The target is an MraZ domain-containing protein from Phycisphaerae, and the binder is a 79-residue minibinder.

Target sequence: MKFFGEVANQPVDPKGRLTIPKQFRAGLEEESQIFLHKYQLEVLRLVPFSTLKKEAKKYKKRAKARHLAREEFFRTFTPVTLDSQGRLLIPGVLRESYVSGDKVFVSGLGDYIKLYFNTSVEEIPDGKEHLDQIDSSA
Starting binder sequence: MTPEEKRERAARLLAAMDRDQAEFEAASRRDRDGAEDRAGRRFQEHLFEFLELFDEEELAQISDEEIRELRARARRLEQ

Folding the sequences together gives this model.
Amino acid sequence: MKFFGEVANQPVDPKGRLTIPKQFRAGLEEESQIFLHKYQLEVLRLVPFSTLKKEAKKYKKRAKARHLAREEFFRTFTPVTLDSQGRLLIPGVLRESYVSGDKVFVSGLGDYIKLYFNTSVEEIPDGKEHLDQIDSSA
Amino acid sequence: MTPEEKRERAARLLAAMDRDQAEFEAASRRDRDGAEDRAGRRFQEHLFEFLELFDEEELAQISDEEIRELRARARRLEQ
């Protein structure tokens, strides 16, 4: 697990570009591919390929048992690139539905990152902070 | 399919995904009608095919280093 800590009030520019906090960049840069994932209204996940492979494995088993179309899982992921300044662009297909306002709350959850665009939503996993994120290295 | 044939097809799928992503990102910057959506769908289809190429045990064993090696192989094959 490689993403820990939280950064509030990270700015998002009008075109949907945001800077990823420095503590998360190395873990993303070492991955062969990273994705944005449609998680919830105004919440995206930033998911490395290593995590996607684990989740795809779980989904393949569930979809097979329930005779679901497996390709639907992958339709919730879009590719994204971290530029040399640690920034990423939220694709146009996601901006209207997920980007609200000019701030993002960035939370590391071990194997992936959550991007909360509704900062009035205090859905920080406070129950998990006592175990995994008591470490002051945020 | 032999392990070598899987590696070869995997390399070609990764190259296709890289092209799809480049087109997706270019279309996203230009905000052209439907081009972003089409490139995104092609990327997702190639990603699906790549992940379906491997059974569950094989998929768990593919490292990021192996992915980078397959990408390097694909680039040499295109020369």
């Amino acid at each position: 697990m490689k993403f820990f800590g939280e950064v509030a009030n990270q700015p998002v520019d009008p075109k949907g570009r945001l800077t990823i906090p420095k503590q998360f960049r190395a873990g993303l840069e070492e991955e062969s591919q990273i994705f944005l994932h449609k998680y919830q209204l105004e919440v995206l996940r930033l998911v490395p390929f290593s995590t996607l492979k684990k989740e795809a494995k779980k989904y393949k088993k569930r979809a097979k048992a329930r005779h679901l179309a497996r390709e639907e899982f992958f339709r919730t992921f879009t590719p994204v690139t971290l530029d040399s300044q640690g920034r990423l662009l939220i694709p146009g297909v996601l901006r209207e539905s997920y980007v609200s306002g000019d701030k993002v709350f960035v939370s590391g959850l071990g194997d992936y990152i959550k991007l909360y665009f509704n900062t009035s939503v205090e859905e920080i996993p406070d129950g998990k902070e006592h175990l995994d994120q008591i470490d002051s290295s945020a | 399919m032999t392990p070598e044939e899987k590696r070869e097809r995997a390399a070609r799928l990764l190259a296709a995904m890289d092209r799809d992503q480049a087109e997706f990102e270019a279309a996203s910057r230009r905000d052209r009608d439907g081009a972003e959506d089409r490139a995104g769908r092609r990327f997702q289809e190639h990603l699906f095919e790549f992940l379906e190429l491997f059974d569950e045990e094989e998929l768990a064993q593919i490292s990021d280093e192996e992915i980078r090696e397959l990408r390097a192989r694909a680039r040499r094959l295109e020369q």

Every structure, contact and verdict below was computed, with each sequence change judged by how confidently a structure prediction model placed the two chains together; nothing was measured.

The first mutant carried leucine in place of Gly40 and asparagine in place of Asp64. Predicted binding improved, and both substitutions were kept. Asp64, at the start of the binder's helix 4, had hydrogen-bonded to the target's Ser32 while sitting near the target's Glu31, another negative charge. Asn64 kept the Ser32 bonds and added one to the backbone of Glu30. Losing the charge repulsion probably helped, but Leu40, on helix 2, also gained contact with target Thr78, so the credit can't be divided.

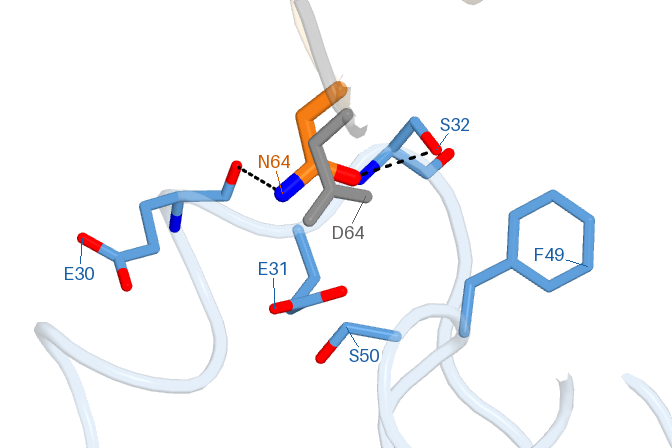
Asparagine in place of Asp64, near Glu30, Glu31 and Ser32 of the target (old side chain gray, new one orange, target residues blue). These views use one predicted model apiece and draw its polar contacts as dashes; the text follows the consensus of the predictions, so the two can differ.

Next came methionine in place of Phe48, phenylalanine in place of Leu51 and aspartate in place of Ala60. Predicted binding improved again, and all three were carried forward. On helix 2, Met48 touched the same target residues as Phe48 had: Arg70, Glu71 and Phe74. Phe51 reached further than Leu51, adding Leu52, Lys53 and Ala56 to Phe49 and Phe74. Asp60, on helix 3, formed a salt bridge with target Lys57 where alanine had made no contact. The larger aromatic surface and the new charge pair are both plausible reasons, but they weren't tested apart.

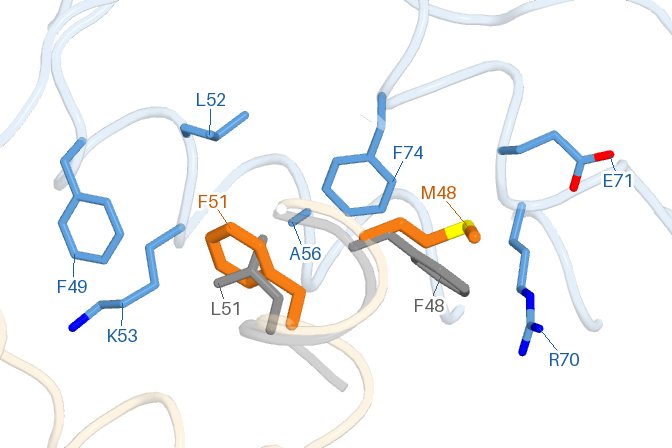
Phenylalanine in place of Leu51 and methionine in place of Phe48, with target residues including Phe49, Leu52, Arg70 and Phe74.

The third mutant combined arginine in place of Glu52, isoleucine in place of Phe54 and glutamine in place of Asn64. Predicted binding was strongly reduced, so the best design so far stood. Glu52, on helix 2, had paired with the target's Arg70; Arg52 set two positive charges near each other, which is the likeliest source of trouble. Phe54, in the following loop, had made only slight contact with target Lys60, and Ile54 made none. Gln64 still bonded to Ser32 but lost its bond to Glu31. The drop belongs to the trio as a whole.

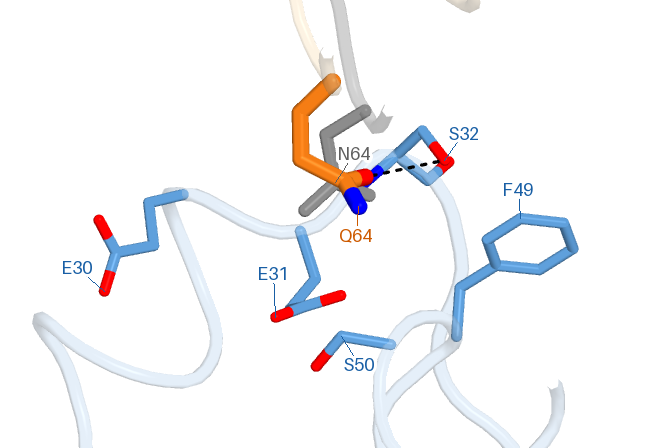
Glutamine in place of Asn64, shown with Glu30, Glu31 and Ser32 of the target.

Another triple mutant had valine in place of Glu36, arginine in place of Gln44 and leucine in place of Arg71. Predicted binding was reduced. On helix 2, Glu36 had hydrogen-bonded to the backbone of target Gly92 and Val93, while Val36 only touched Val93. On helix 4, Arg71 had bonded to Ser32 and Gln33, and Leu71 touched nothing. Arg44 kept Gln44's contacts and gained a bond to Thr78, though it came near the positive Lys38. The lost polar contacts at 36 and 71 probably mattered, in proportions unknown.

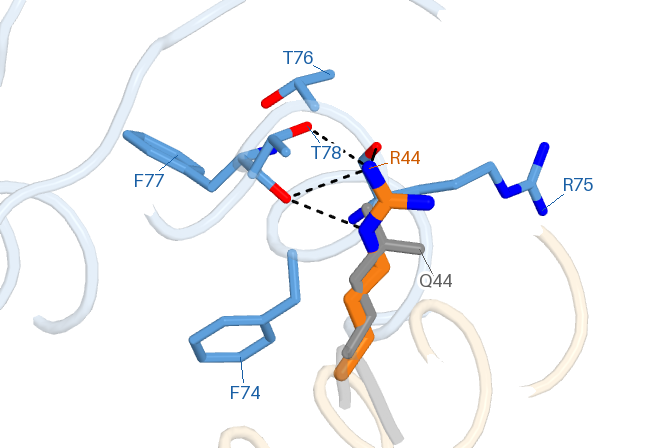
Arginine in place of Gln44, beside Phe74, Arg75, Phe77 and Thr78 of the target.

Then came alanine in place of Met48, valine in place of Ile67 and aspartate in place of Arg68. Predicted binding was essentially unchanged, and none was adopted. Ala48 kept only Phe74 of Met48's three neighbors. On helix 4, Val67 still covered target Ser32 and Phe49, as expected of a slightly smaller greasy side chain. Asp68 gave up Arg68's hydrogen bond to the backbone of Glu30. The contacts lost here would suggest a penalty, and they don't explain why none appeared.

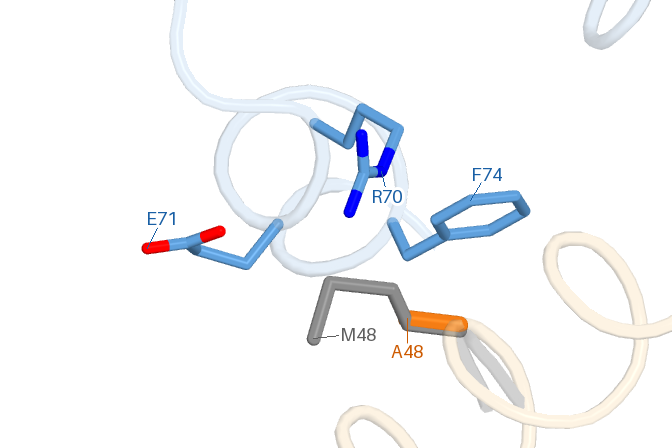
Alanine in place of Met48, with Arg70, Glu71 and Phe74 of the target.

A double mutant put leucine in place of Phe24 and histidine in place of Asn64. Predicted binding held steady, and the best design so far was retained. Phe24, on helix 1, had rested against target Thr78, Pro91 and Val93; Leu24 shifted to Pro79. His64 lost the bonds to Glu31 and Ser32, keeping only light contact with Glu30 and Ser32. Leucine is still hydrophobic, which may be why helix 1 tolerated it, but the contacts don't account for the indifference at 64.

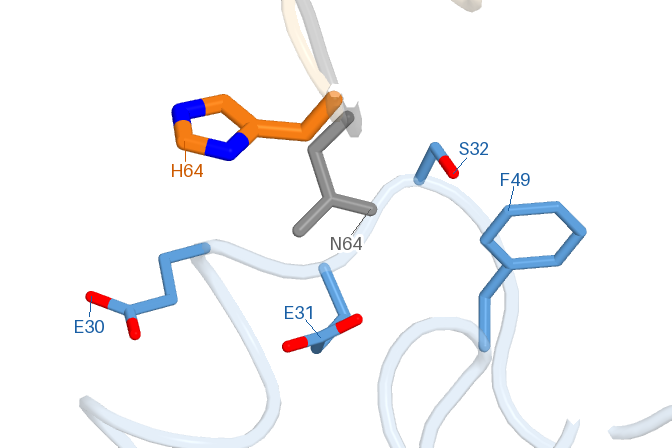
Histidine in place of Asn64, near Glu30, Glu31 and Ser32 of the target.

The following mutant had arginine in place of Glu56 and methionine in place of Arg68. Predicted binding was about the same, so neither was kept. Glu56, on helix 3, faces a lysine-rich patch and had touched Lys61; Arg56 lay against Lys57, Lys60 and Lys61. Met68 swapped a hydrogen bond to Glu30's backbone for contact with Ser32. Charge alone would have favored glutamate over arginine, so the extra contact surface may have compensated.

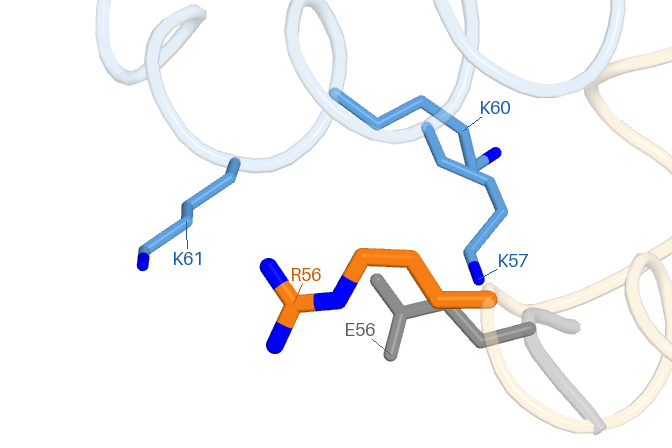
Arginine in place of Glu56, beside Lys57, Lys60 and Lys61 of the target.

Glutamine in place of Met48 was then paired with tyrosine in place of Arg71. This mutant's predicted binding was reduced. Gln48 stayed against target Glu71 and Phe74 but lost Arg70, and Tyr71 kept the bond to Gln33 but not the one to Ser32's backbone. A polar amide is a poorer partner for Phe74 than methionine, which may have contributed, though the change at 71 could equally be responsible.

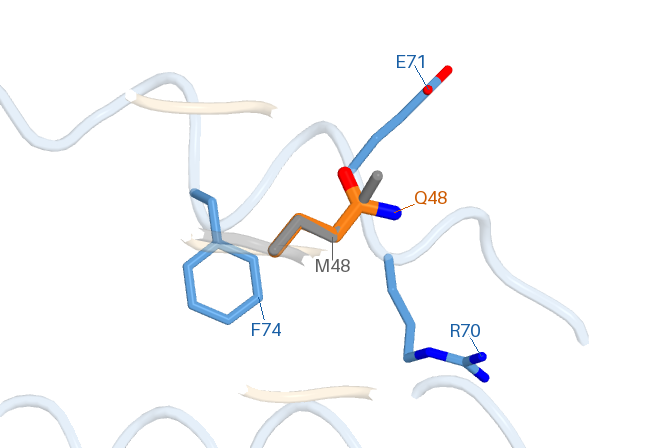
Glutamine in place of Met48, with Arg70, Glu71 and Phe74 of the target.

Leucine in place of Phe24 returned, this time with leucine in place of Asp33. Predicted binding improved, and both substitutions joined the best design so far. Leu24 again moved to Pro79. Asp33, at the start of helix 2, had touched nothing on the target, whereas Leu33 lay against Gly92 and Val93. Nearby, the binder's Asp31 now formed a salt bridge with target Arg95. Hydrophobic contact with Val93 is a reasonable explanation, particularly as Leu24 had come without a gain before, but Leu33 was never tried alone.

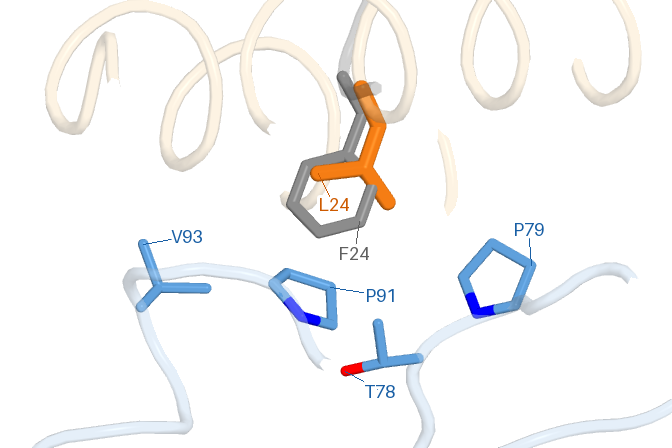
Leucine in place of Phe24, near Thr78, Pro79, Pro91 and Val93 of the target.

The next mutant had glycine in place of Asp31 and valine in place of Ile67. Predicted binding didn't change appreciably, and the design stayed as it was. Gly31, in the loop before helix 2, has no side chain to pair with Arg95, so that salt bridge vanished. Val67 held on to Ser32 and Phe49. The charge pair may be too exposed to count for much in the prediction.

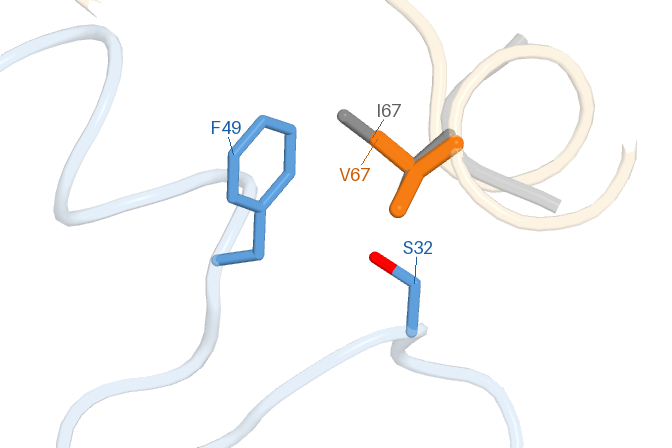
Valine in place of Ile67, against Ser32 and Phe49 of the target.

Valine in place of Leu59 and arginine in place of Ile62 were tested together. Predicted binding was reduced. Leu59, on helix 3, had touched Lys57 and bonded through its backbone to Lys53; Val59 did neither. In the next loop, Ile62's backbone bond to Lys53 was also gone, with Arg62 lying against Phe49 instead. New salt bridges from the binder's Asp55 to Lys60 and Arg70 didn't make up for this. Lost anchoring around Lys53 is the likely problem.

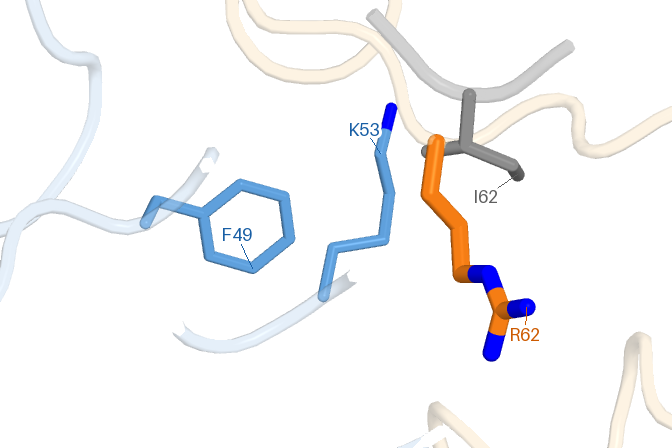
Arginine in place of Ile62, with Phe49 and Lys53 of the target.

Three substitutions followed: asparagine in place of Leu33, tyrosine in place of Ile62 and glutamine in place of Asn64. Predicted binding was reduced. Asn33 lost all contact with Gly92 and Val93, consistent with a polar side chain suiting that spot badly. Tyr62 preserved the backbone bond to Lys53, and Gln64 preserved its bonds to Glu31 and Ser32, so position 33 is the leading suspect, though not a proven one.

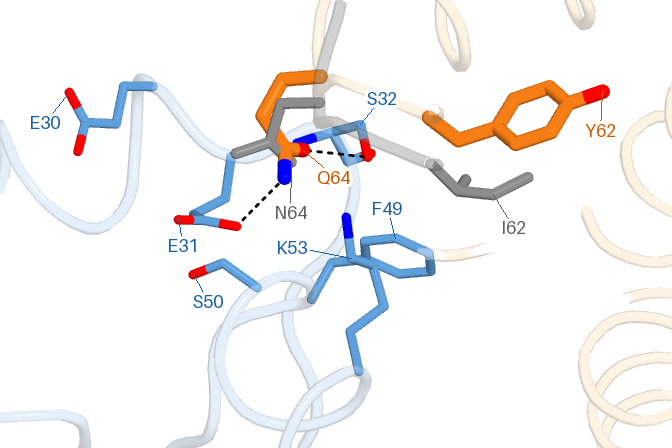
Glutamine in place of Asn64 and tyrosine in place of Ile62, near Glu31, Ser32, Phe49 and Lys53 of the target.

An earlier trio was repeated in the design that now held Leu24 and Leu33: alanine in place of Met48, valine in place of Ile67 and aspartate in place of Arg68. Predicted binding was again unchanged. Ala48 touched only Phe74, Val67 kept Ser32 and Phe49, and Asp68 lost the bond to Glu30's backbone. The new background made no difference, which suggests that Arg68's bond adds little to the prediction.

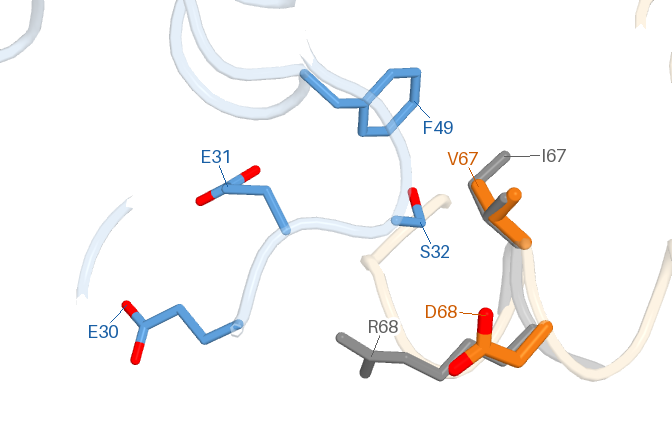
Valine in place of Ile67 and aspartate in place of Arg68, with Glu30, Ser32 and Phe49 of the target.

In another double mutant, asparagine replaced Asp31 and alanine replaced Leu33. Predicted binding was about level with the best design so far, which was kept. Asn31 only grazed Arg95, and Ala33 was too short to reach Gly92 or Val93. The binder's Ser28, however, gained hydrogen bonds to Gly92's backbone and to Arg95, which may have offset the losses.

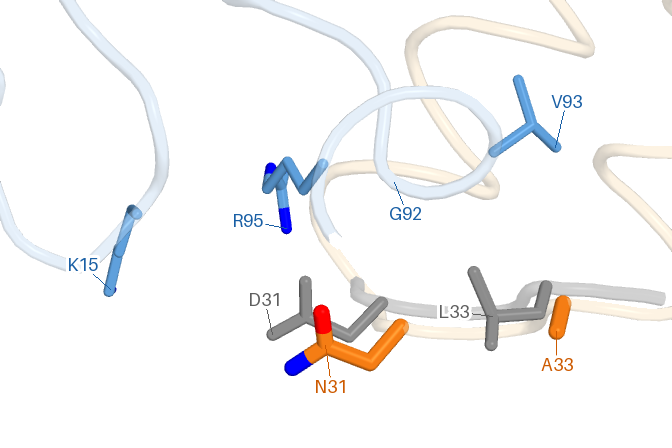
Alanine in place of Leu33 and asparagine in place of Asp31, near Gly92, Val93 and Arg95 of the target.

Alanine in place of Met48 was tried once more, now with aspartate in place of Ser63. Predicted binding was unchanged. Ala48 kept Phe74 and lost Glu71. Asp63, in the loop before helix 4, touched Phe49 and Lys53 only lightly, much as Ser63 had touched Lys53. With so little contact at 63, a neutral result there is unsurprising.

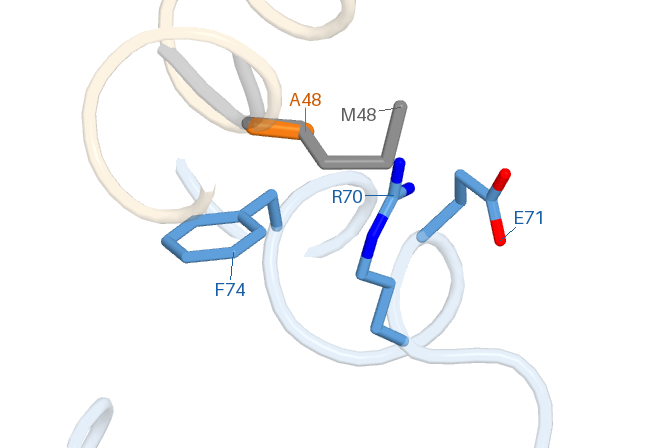
Alanine in place of Met48, shown with Arg70, Glu71 and Phe74 of the target.

A further mutant had tryptophan in place of Asp60 and asparagine in place of Ile67. Predicted binding was reduced. Trp60 gave up the salt bridge with Lys57 for contact with Lys54 and Lys57. Asn67 still touched Ser32 and Phe49, and even bonded to Ser32. Putting a polar group against Phe49 probably cost something, as may the lost charge pair; the two weren't separated.

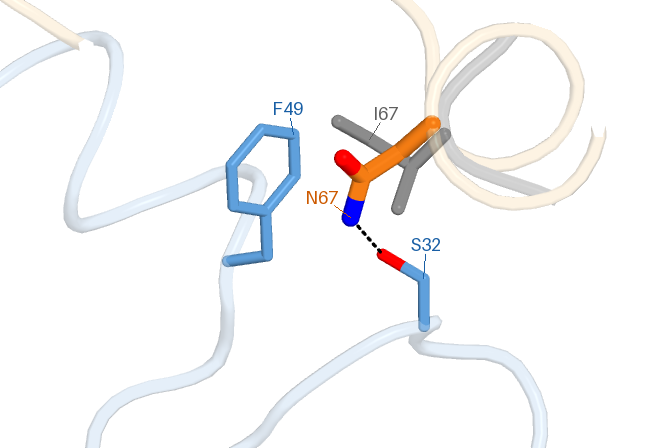
Asparagine in place of Ile67, against Ser32 and Phe49 of the target.

Glutamine in place of Asp31, methionine in place of Gln44 and aspartate in place of Glu56 made up the next mutant. Predicted binding stayed about the same. Gln31 lost the Arg95 salt bridge. Met44 lost the hydrogen bonds to the backbone of Arg75 and Phe77 but still covered Phe74 and Arg75. Asp56 gained a salt bridge with Lys60, a natural match of charges that may have balanced the losses.

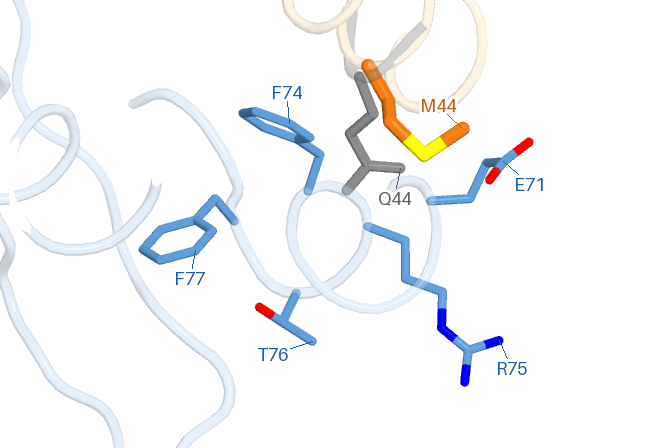
Methionine in place of Gln44, beside Phe74, Arg75 and Phe77 of the target.

The last mutant had tyrosine in place of Glu25 and methionine in place of Leu59. Predicted binding was unchanged, so neither was adopted. On helix 1, Tyr25 exchanged Glu25's bond to Thr81 for a bond to Pro79's backbone and broad contact with Pro79, Val80, Leu89 and Pro91. Met59 kept the backbone bond to Lys53. Why so much added aromatic contact brought no gain isn't clear from the contacts.

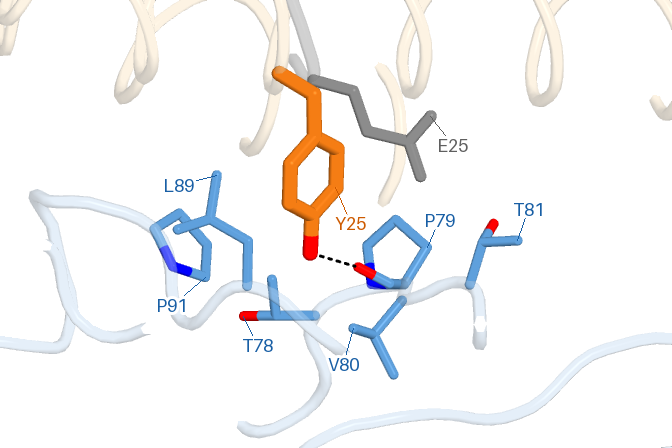
Tyrosine in place of Glu25, near Pro79, Thr81, Leu89 and Pro91 of the target.

The overall best was therefore the mutant that brought in Leu24 and Leu33, on top of Leu40, Met48, Phe51, Asp60 and Asn64. Its predicted binding was far better than the starting design's.

Final binder sequence: MTPEEKRERAARLLAAMDRDQAELEAASRRDRLGAEDRALRRFQEHLMEFFELFDEEELDQISNEEIRELRARARRLEQ

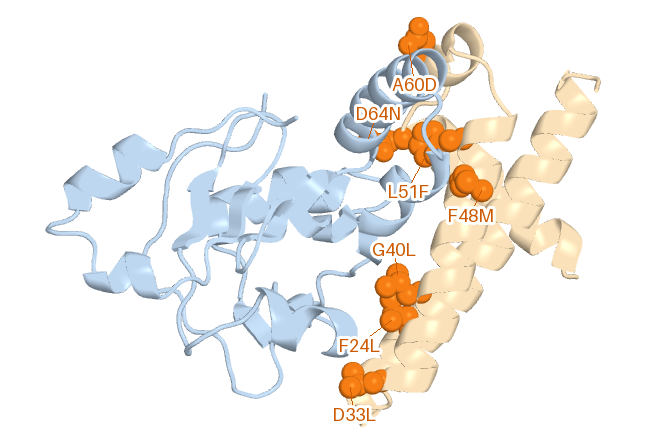
The whole final complex, target pale blue and binder pale orange, with side chains that differ from the starting design as orange spheres.

What the predictions favor for this target is a greasy core with well-placed polar contacts around it. Along helix 2, Phe51 suits the pocket around Phe49, Leu52, Ala56 and Phe74, and Leu33 suits Gly92 and Val93; alanine at 33 was tolerated, while asparagine appeared only in a weaker mutant. Position 48 accepts methionine or alanine, and glutamine there is doubtful. Position 67 should stay hydrophobic: isoleucine and valine served equally, whereas asparagine came with a loss.

Around that core, the target's Lys57, Lys60 and Arg70 make acidic side chains sensible at 52 and 60, although position 56 took either charge. Near Glu31 and Ser32, a neutral asparagine at 64 looks preferable to aspartate; histidine was tolerated, and glutamine appeared only in weaker mutants. Glu36 and Arg71 are best left alone, since every mutant that changed them did worse, always alongside other substitutions. The same caution covers Ile62. Leu59 could become methionine, but valine came with a loss.

Positions 31 and 68 look free to vary, as no substitution there, alone among its partners or not, coincided with a change. Things to avoid are a positive charge at 52, facing Arg70, and polar side chains against Val93 or Phe49. Most of these lessons come from combined substitutions, so single changes would be the natural next test.